A protein surface that mixes aromatic rings, aliphatic patches and scattered charges poses an awkward chemical problem. A binder has to cover the greasy parts while giving polar groups something in return for the water they lose. Here that surface is built from the strands, helices and loops of a DUF5318 family protein from Actinomycetota, and the binder is a helical minibinder of 74 residues.

Target sequence: MAVPRRSGVRGSIVRGTSGGGAARSSTSGPVTREPVADLSVPRSVVNFGLQRRAALHRLFNGGALSSDLCDADTYLLRAAKHHGESAGTPCPACRADGLVTVTYVYGDQLGPYSGRIRQTDELLAMSTQFGEFKVYVVEVCQRCSWNFLATTYVLGDGVPRRALPKSRDLLD

Starting binder: QDYDEEEVLLNRIALFMVLSKQAKFSGRSRDDALEIARYLLSEFSNNNFSPELRRRFPDAARKFLDFLRAYAFQ

Predicted structure:
Amino acid sequence: MAVPRRSGVRGSIVRGTSGGGAARSSTSGPVTREPVADLSVPRSVVNFGLQRRAALHRLFNGGALSSDLCDADTYLLRAAKHHGESAGTPCPACRADGLVTVTYVYGDQLGPYSGRIRQTDELLAMSTQFGEFKVYVVEVCQRCSWNFLATTYVLGDGVPRRALPKSRDLLD
Amino acid sequence: QDYDEEEVLLNRIALFMVLSKQAKFSGRSRDDALEIARYLLSEFSNNNFSPELRRRFPDAARKFLDFLRAYAFQ
């Protein structure tokens, strides 16, 4: 039996591109007169900022090698090149412009779409089409190959939608 | 872009590698890596990662099996 969430609900504080634009902790500041489930509001938000800072501290103080942290896999770098969205900040390791985020979606209710990369502005539509899925926002530097999971969160209201066929079965 | 089954599988493995590396910095990252490992195990079983796909992507299958061994001995 899978435990539903280790991270719990973090007040929906998510920053980043438009999908993370509900970072204002919609759970803490939303208009209360209309308590409608807002499918754009992230749930179970985890921010890895402290771990990121610790990793960078080790990198800059000799506790970690750049080859241990700036080692993005070739396919992640390709994903960053073709599907990356500007992170809006320079790379924390090498300070180059062009740090991007690659946004993965994952979950049983996504069926064949689980593990795919999406643009942040596609996530709202997905949250209406699927009951629930987890979003992984990975920052990637295309200059030095820094890569780090910046945040995770859940989208969707938890109400299952019609299950999609498995892609192999559908396409066979 | 989403048409290549090999690219999709390798992108999933790339995310898994990021999560497993980051696990040494946070228990949350380790839990997420285990969650993705369980999903990838389902992909390797009967429903989504057939014997034919295992033959087509032997390096991905090896990397995934090596991961399962590492976590099974935790």

Every structure and binding effect here is computed, not measured. Each candidate carries mutations in the binder and is compared with its parent, the best design so far.

## Tyrosine 39 to aspartate

What is the binding outcome of mutating tyrosine 39 to aspartate?

Prediction: Greatly improved binding. In helix 2, Tyr39 rests against the target's Tyr106 and Ser114. Aspartate instead hydrogen-bonds to Tyr106, despite sitting near the target's negatively charged Asp108. The binder shifts, its Asn11 gains a hydrogen bond to the backbone of target Gly115, and its Phe25 leaves target Arg58. A small hydrogen-bond acceptor may suit this polar edge better than a bulky ring. This candidate becomes the parent.

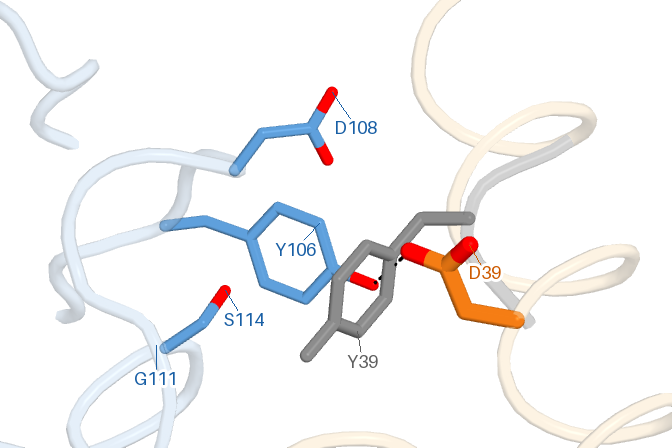
Tyrosine 39 (gray) to aspartate (orange), with the target's Tyr106, Asp108 and Ser114 in blue. These views use one predicted model apiece and draw its polar contacts as dashes; the text follows the consensus of the predictions, so the two can differ.

## Glutamate 6 and alanine 14 to glutamine

Would mutating both glutamate 6 and alanine 14 to glutamine make binding weaker or stronger?

Prediction: Probably neither; it is roughly equal. Position 6 in helix 1 has no lasting target contact either way. Gln14 lies against the target's Tyr75 and Leu76 as alanine does, although binder Met17 loses touch with target Asp73. A flexible side chain seems tolerated here, and the parent stays.

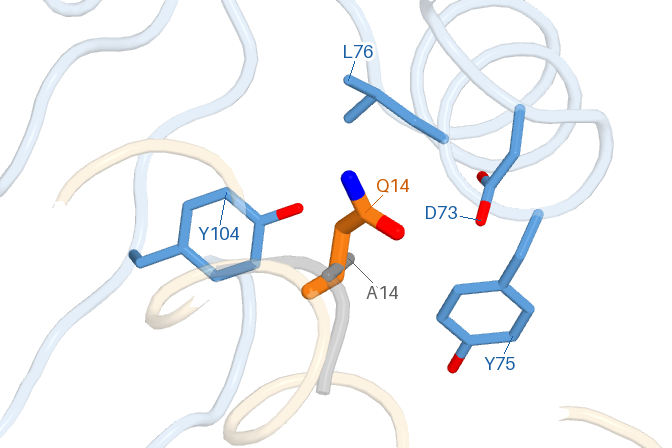
Alanine 14 to glutamine, beside the target's Asp73, Tyr75 and Leu76.

## Glutamate 35 to tyrosine

Does mutating glutamate 35 to tyrosine weaken or strengthen binding?

Prediction: It weakens binding. Glu35 in helix 2 touches the target's Tyr106 and sits near the like charge of its Asp108. Tyrosine keeps the former contact and hydrogen-bonds to Asp108, while new packing appears elsewhere. These changes look favorable, so the contacts do not explain the loss.

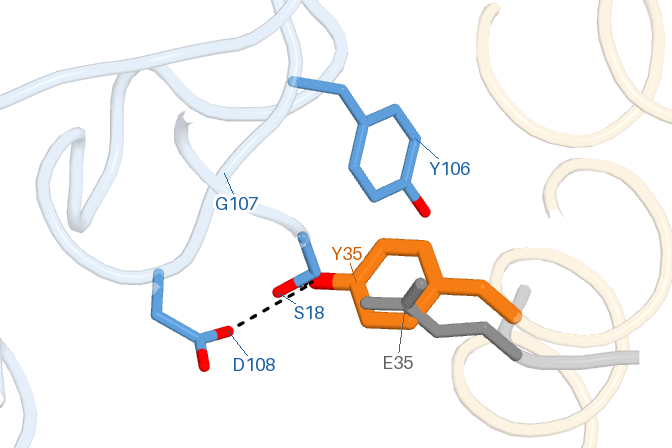
Glutamate 35 to tyrosine, near the target's Tyr106 and Asp108.

## Alanine 14 to tyrosine

Is binding preserved on mutating alanine 14 to tyrosine?

Prediction: No, it is reduced. The ring keeps contact with the target's Tyr75 but trades its Leu76 for Asp73, which binder Met17 no longer touches. The glutamine candidate loses that Met17 contact too, without a net cost, so the likelier problem is the rigid ring or the missing contact with Leu76.

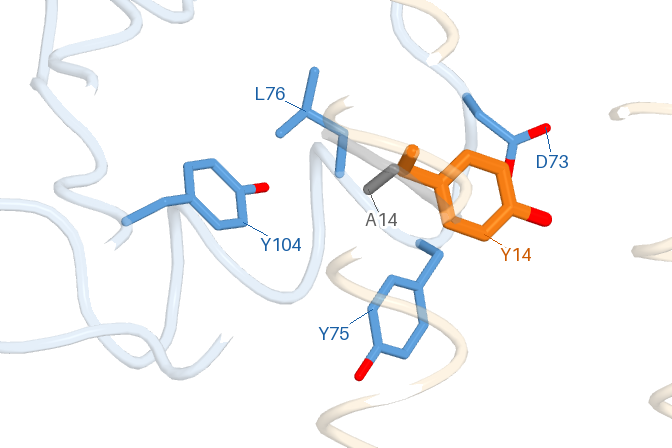
Alanine 14 to tyrosine, with the target's Asp73, Tyr75 and Leu76.

## Asparagine 11 to proline, aspartate 32 to arginine

What does mutating asparagine 11 to proline and aspartate 32 to arginine do to affinity?

Prediction: It reduces affinity sharply. Pro11 still meets the target's Tyr104 and Ile117, but cannot donate asparagine's hydrogen bond to the Gly115 backbone, and may distort helix 1. In helix 2, Asp32 forms a salt bridge with target Lys134 and a hydrogen bond with target Tyr136, whereas arginine only grazes that tyrosine. The binder also moves. Either mutation could be responsible.

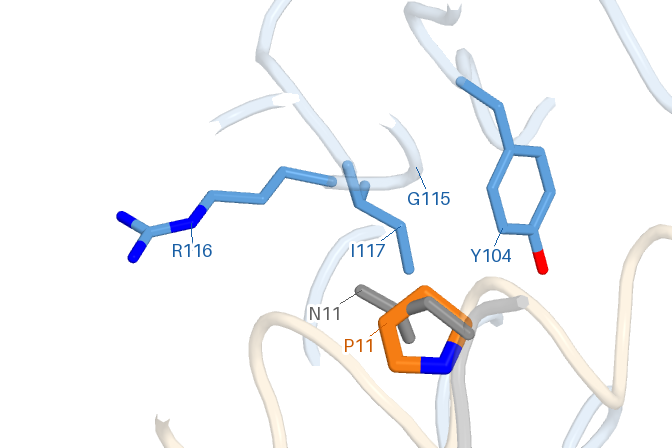
Asparagine 11 to proline, by the target's Tyr104, Gly115 and Ile117.

## Phenylalanine 25 to tyrosine

How does binding respond to mutating phenylalanine 25 to tyrosine?

Prediction: It is about unchanged. At the end of helix 1, either ring leans on the target's Gln51, and the added hydroxyl brings no evident benefit. Binder Lys21 loses its hydrogen bond to the backbone of target Leu69, apparently at little cost. The parent is kept.

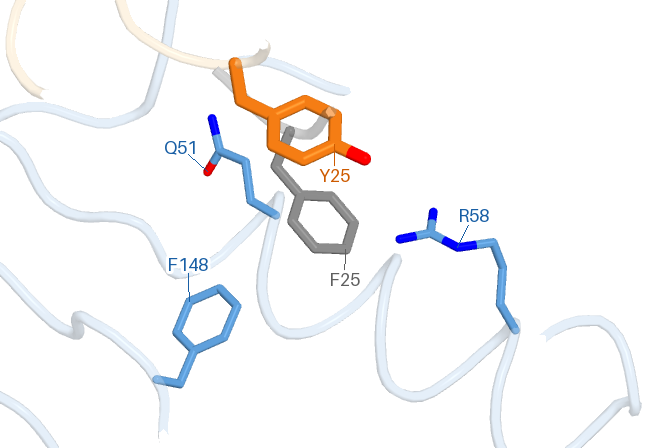
Phenylalanine 25 to tyrosine, with the target's Gln51, Arg58 and Phe148.

## Leucine 19 to valine

Would the leucine 19 to valine candidate bind more weakly than the parent, or more strongly?

Prediction: More weakly, most likely. Leu19 in helix 1 spans the target's Tyr136 and Leu149, while the shorter valine reaches only Leu149. Other binder residues gain packing, but Asn11 loses its hydrogen bond to target Gly115. Leucine's reach probably matters, and valine is also less suited to a helix.

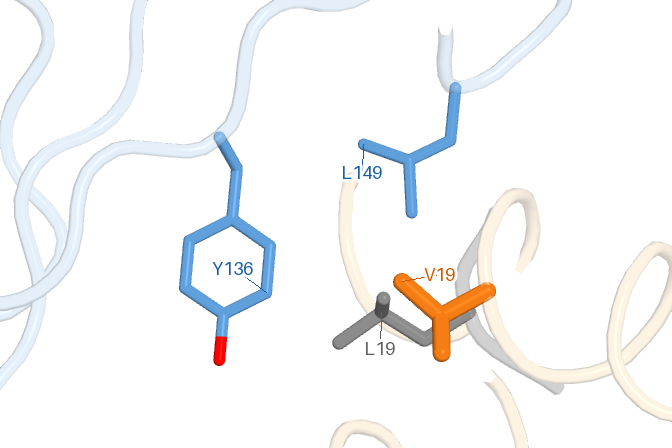
Leucine 19 to valine, next to the target's Tyr136 and Leu149.

## Lysine 21 to isoleucine, alanine 60 to leucine

Does mutating lysine 21 to isoleucine and alanine 60 to leucine strengthen or weaken binding?

Prediction: It weakens binding greatly. From helix 1, Lys21 forms a salt bridge with the target's Asp71 and hydrogen-bonds to its Asn147 and Leu69 backbone. Isoleucine merely brushes Asp71, and the binder shifts. Position 60 in helix 4 makes no stable target contact before or after. The lost polar network is a plausible cause, though this pair cannot isolate it.

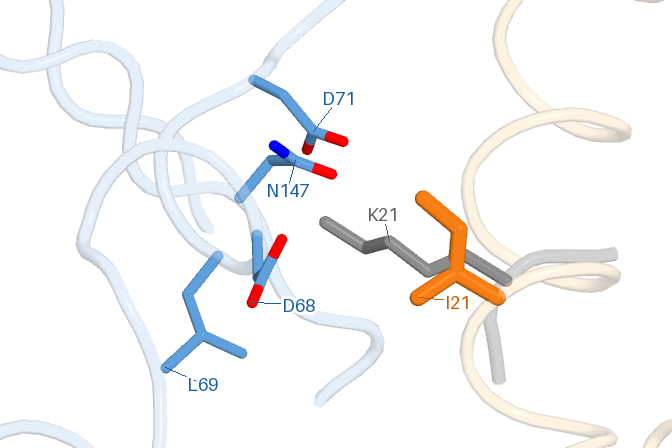
Lysine 21 to isoleucine, with the target's Leu69, Asp71 and Asn147.

## Phenylalanine 25 to isoleucine, serine 26 to arginine

Is binding maintained after mutating phenylalanine 25 to isoleucine and serine 26 to arginine?

Prediction: No, it falls steeply. In the parent, Phe25 meets target Gln51 and the loop residue Ser26 meets target Phe48. Afterwards the binder sits differently, with Ile25 only skimming target Arg58 and Arg26 hardly reaching Gln51. The fit at the end of the helix seems to loosen, through either mutation or both.

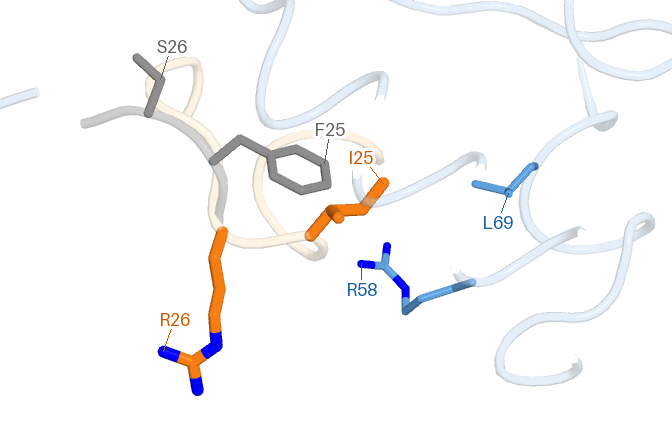
Phenylalanine 25 to isoleucine and serine 26 to arginine, with the parent overlaid on the new pose near the target's Arg58 and Leu69.

## Valine 18 to methionine

What happens to affinity on mutating valine 18 to methionine?

Prediction: It drops. Val18 in helix 1 sits against the target's Val138. Methionine also reaches the target's Leu76, Asn147, Phe148 and Leu149, while binder Lys21 loses its hydrogen bond to target Leu69. Touching more residues need not mean fitting better, and the long side chain may crowd a space that suits compact valine.

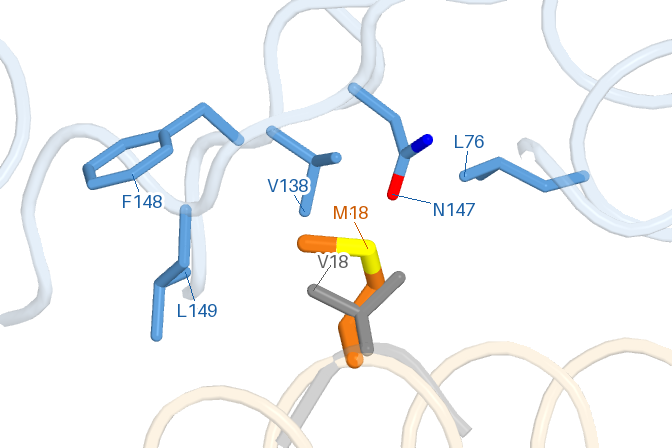
Valine 18 to methionine, among the target's Leu76, Val138, Asn147, Phe148 and Leu149.

## Lysine 21 to valine

What is the effect on binding of mutating lysine 21 to valine?

Prediction: Impaired binding. Valine touches the target's Asp68 in a shifted pose, giving up lysine's bonds to target Leu69, Asp71 and Asn147. This single mutation supports the inference from the isoleucine candidate that a short hydrocarbon is a poor substitute for a long, positive side chain at this acidic loop.

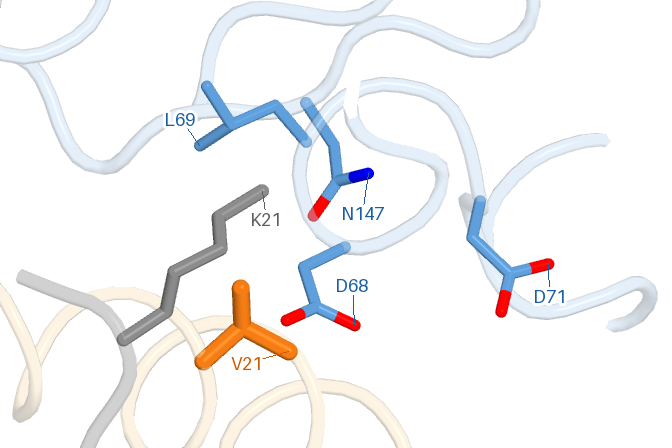
Lysine 21 to valine, near the target's Asp68, Leu69, Asp71 and Asn147.

## Arginine 12 to asparagine, serine 29 to phenylalanine

Would mutating arginine 12 to asparagine and serine 29 to phenylalanine give weaker or stronger binding?

Prediction: Much weaker, most likely. Arg12 in helix 1 lies along the target's Tyr106 and hydrogen-bonds to its Ser114 backbone; the shorter asparagine bonds only to Tyr106. In helix 2, Ser29 scarcely reaches the target's Phe48 and Leu149, while phenylalanine settles against Phe48. The binder shifts, and its Asp32 no longer presses on target Tyr136. Losing arginine's reach may matter, but so may the new ring's bulk.

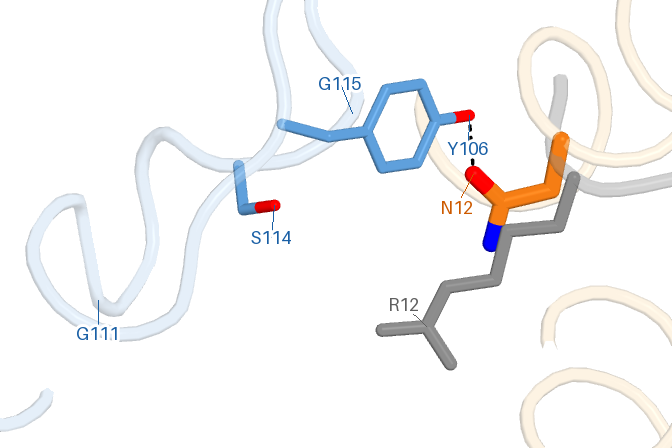
Arginine 12 to asparagine, beside the target's Tyr106, Ser114 and Gly115.

## Glutamate 7 to alanine, leucine 15 to methionine

Is binding strengthened or weakened by mutating glutamate 7 to alanine and leucine 15 to methionine?

Prediction: It is greatly weakened. Both positions lie in helix 1. Alanine gives up Glu7's faint contact with target His83, and methionine meets the target's Tyr104 and Tyr136 just as leucine does. Binder Arg12 also comes away from target Tyr106. These modest changes do not readily explain so large a loss.

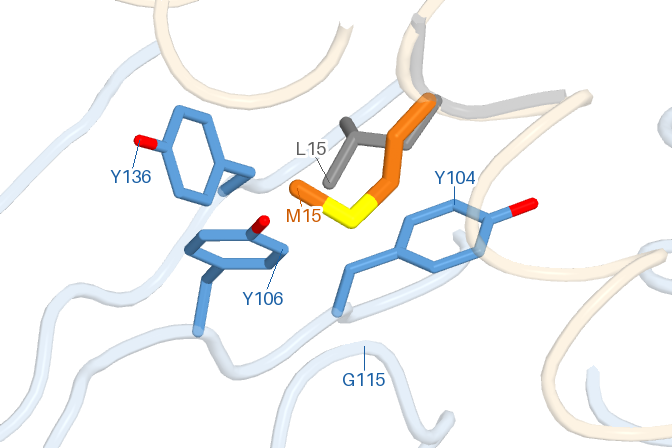
Leucine 15 to methionine, with the target's Tyr104, Tyr106 and Tyr136.

## Leucine 19 to phenylalanine, arginine 28 to tryptophan

Does binding hold up after mutating leucine 19 to phenylalanine and arginine 28 to tryptophan?

Prediction: No, it is reduced. In helix 2, Trp28 exchanges arginine's contact with target Val46 for the target's Phe48 and Gln51, hydrogen-bonding to the latter. Phe19, however, has no lasting contact where leucine spans target Tyr136 and Leu149. As the pose changes, binder Asp32 lets go of target Lys134 and Tyr136. Together with the valine result, this suggests that position 19 needs leucine's shape, although tryptophan may share the blame.

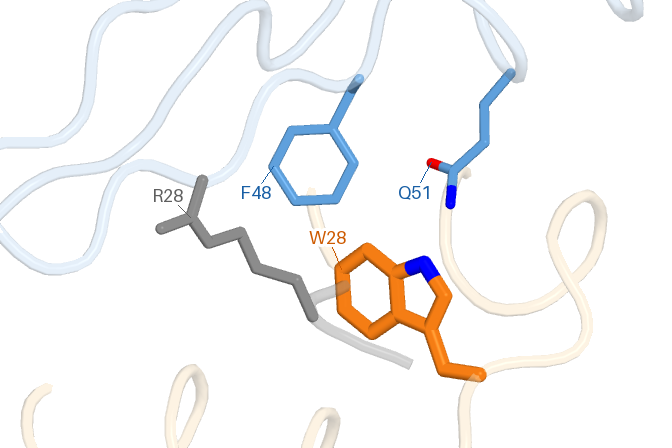
Arginine 28 to tryptophan, with the parent overlaid on the new pose beside the target's Phe48 and Gln51.

## Serine 29 to leucine, glutamate 52 to tyrosine

What does mutating serine 29 to leucine and glutamate 52 to tyrosine do to affinity?

Prediction: It raises affinity. Leu29 nestles against the target's Phe48 and Leu149, a greasy patch that serine only grazes. Position 52 in helix 3 has no stable target contact in either form. Elsewhere, binder Val8, Ala60 and Lys63 gain contacts with target Arg116, Tyr75 and Thr74, respectively, while binder Asn11 and Lys21 lose their hydrogen bonds to the target's backbone. Covering the patch is an appealing explanation, but an indirect effect of Tyr52 remains possible. Both mutations are kept.

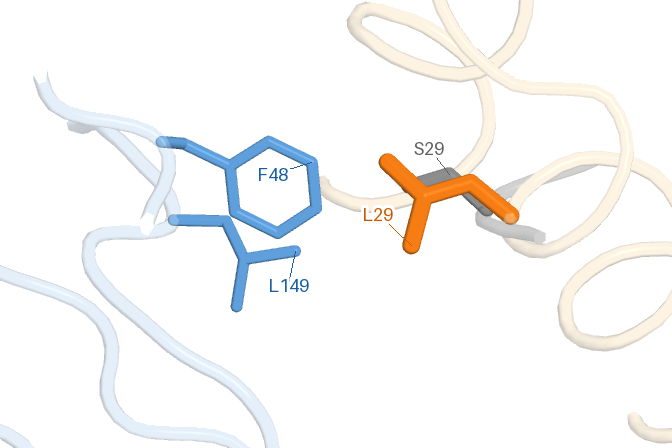
Serine 29 to leucine, with the target's Phe48 and Leu149.

## What this target wants

The best design combines tyrosine 39 to aspartate, serine 29 to leucine and glutamate 52 to tyrosine. It is predicted to bind far better than the starting binder, with a confidently modelled interface.

Final binder: QDYDEEEVLLNRIALFMVLSKQAKFSGRLRDDALEIARDLLSEFSNNNFSPYLRRRFPDAARKFLDFLRAYAFQ

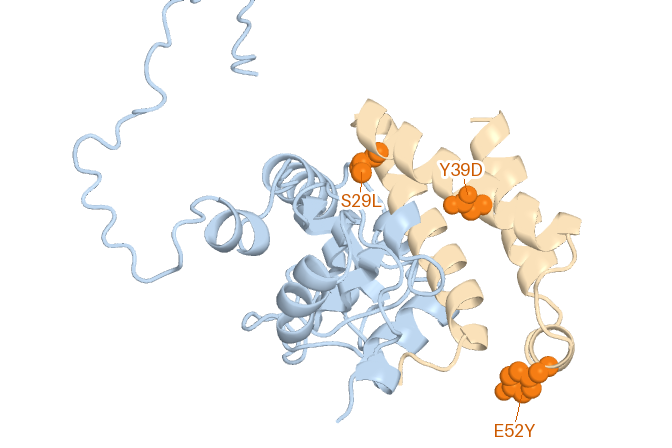
The final complex, with the target in pale blue, the binder in pale orange and the mutated side chains as orange spheres.

The predictions favor a closely fitted hydrophobic face on helix 1. Binder Ala14 meets the target's Tyr75 and Leu76, Leu15 its Tyr104 and Tyr136, Val18 its Val138, and Leu19 its Tyr136 and Leu149. Binder Leu29 extends this face to target Phe48, though it is tested only alongside Tyr52.

Around that core, they favor polar side chains with specific partners. These are a long, positive Lys21 for the target's Asp71 and Asn147, a negative Asp32 for its Lys134 and Tyr136, and a small Asp39 for its Tyr106. Binder Arg12 and Gln22 add hydrogen bonds to the target's backbone.

Among single mutations, the predictions argue against tyrosine at binder positions 14, 35 and 39, methionine at 18, and valine at 19 or 21. Paired mutations suggest, less directly, avoiding proline in helix 1, charge reversal at 32, and replacements for Arg12 or Leu15. Overall, they favor matching the size and chemistry of each patch over simply adding contacts.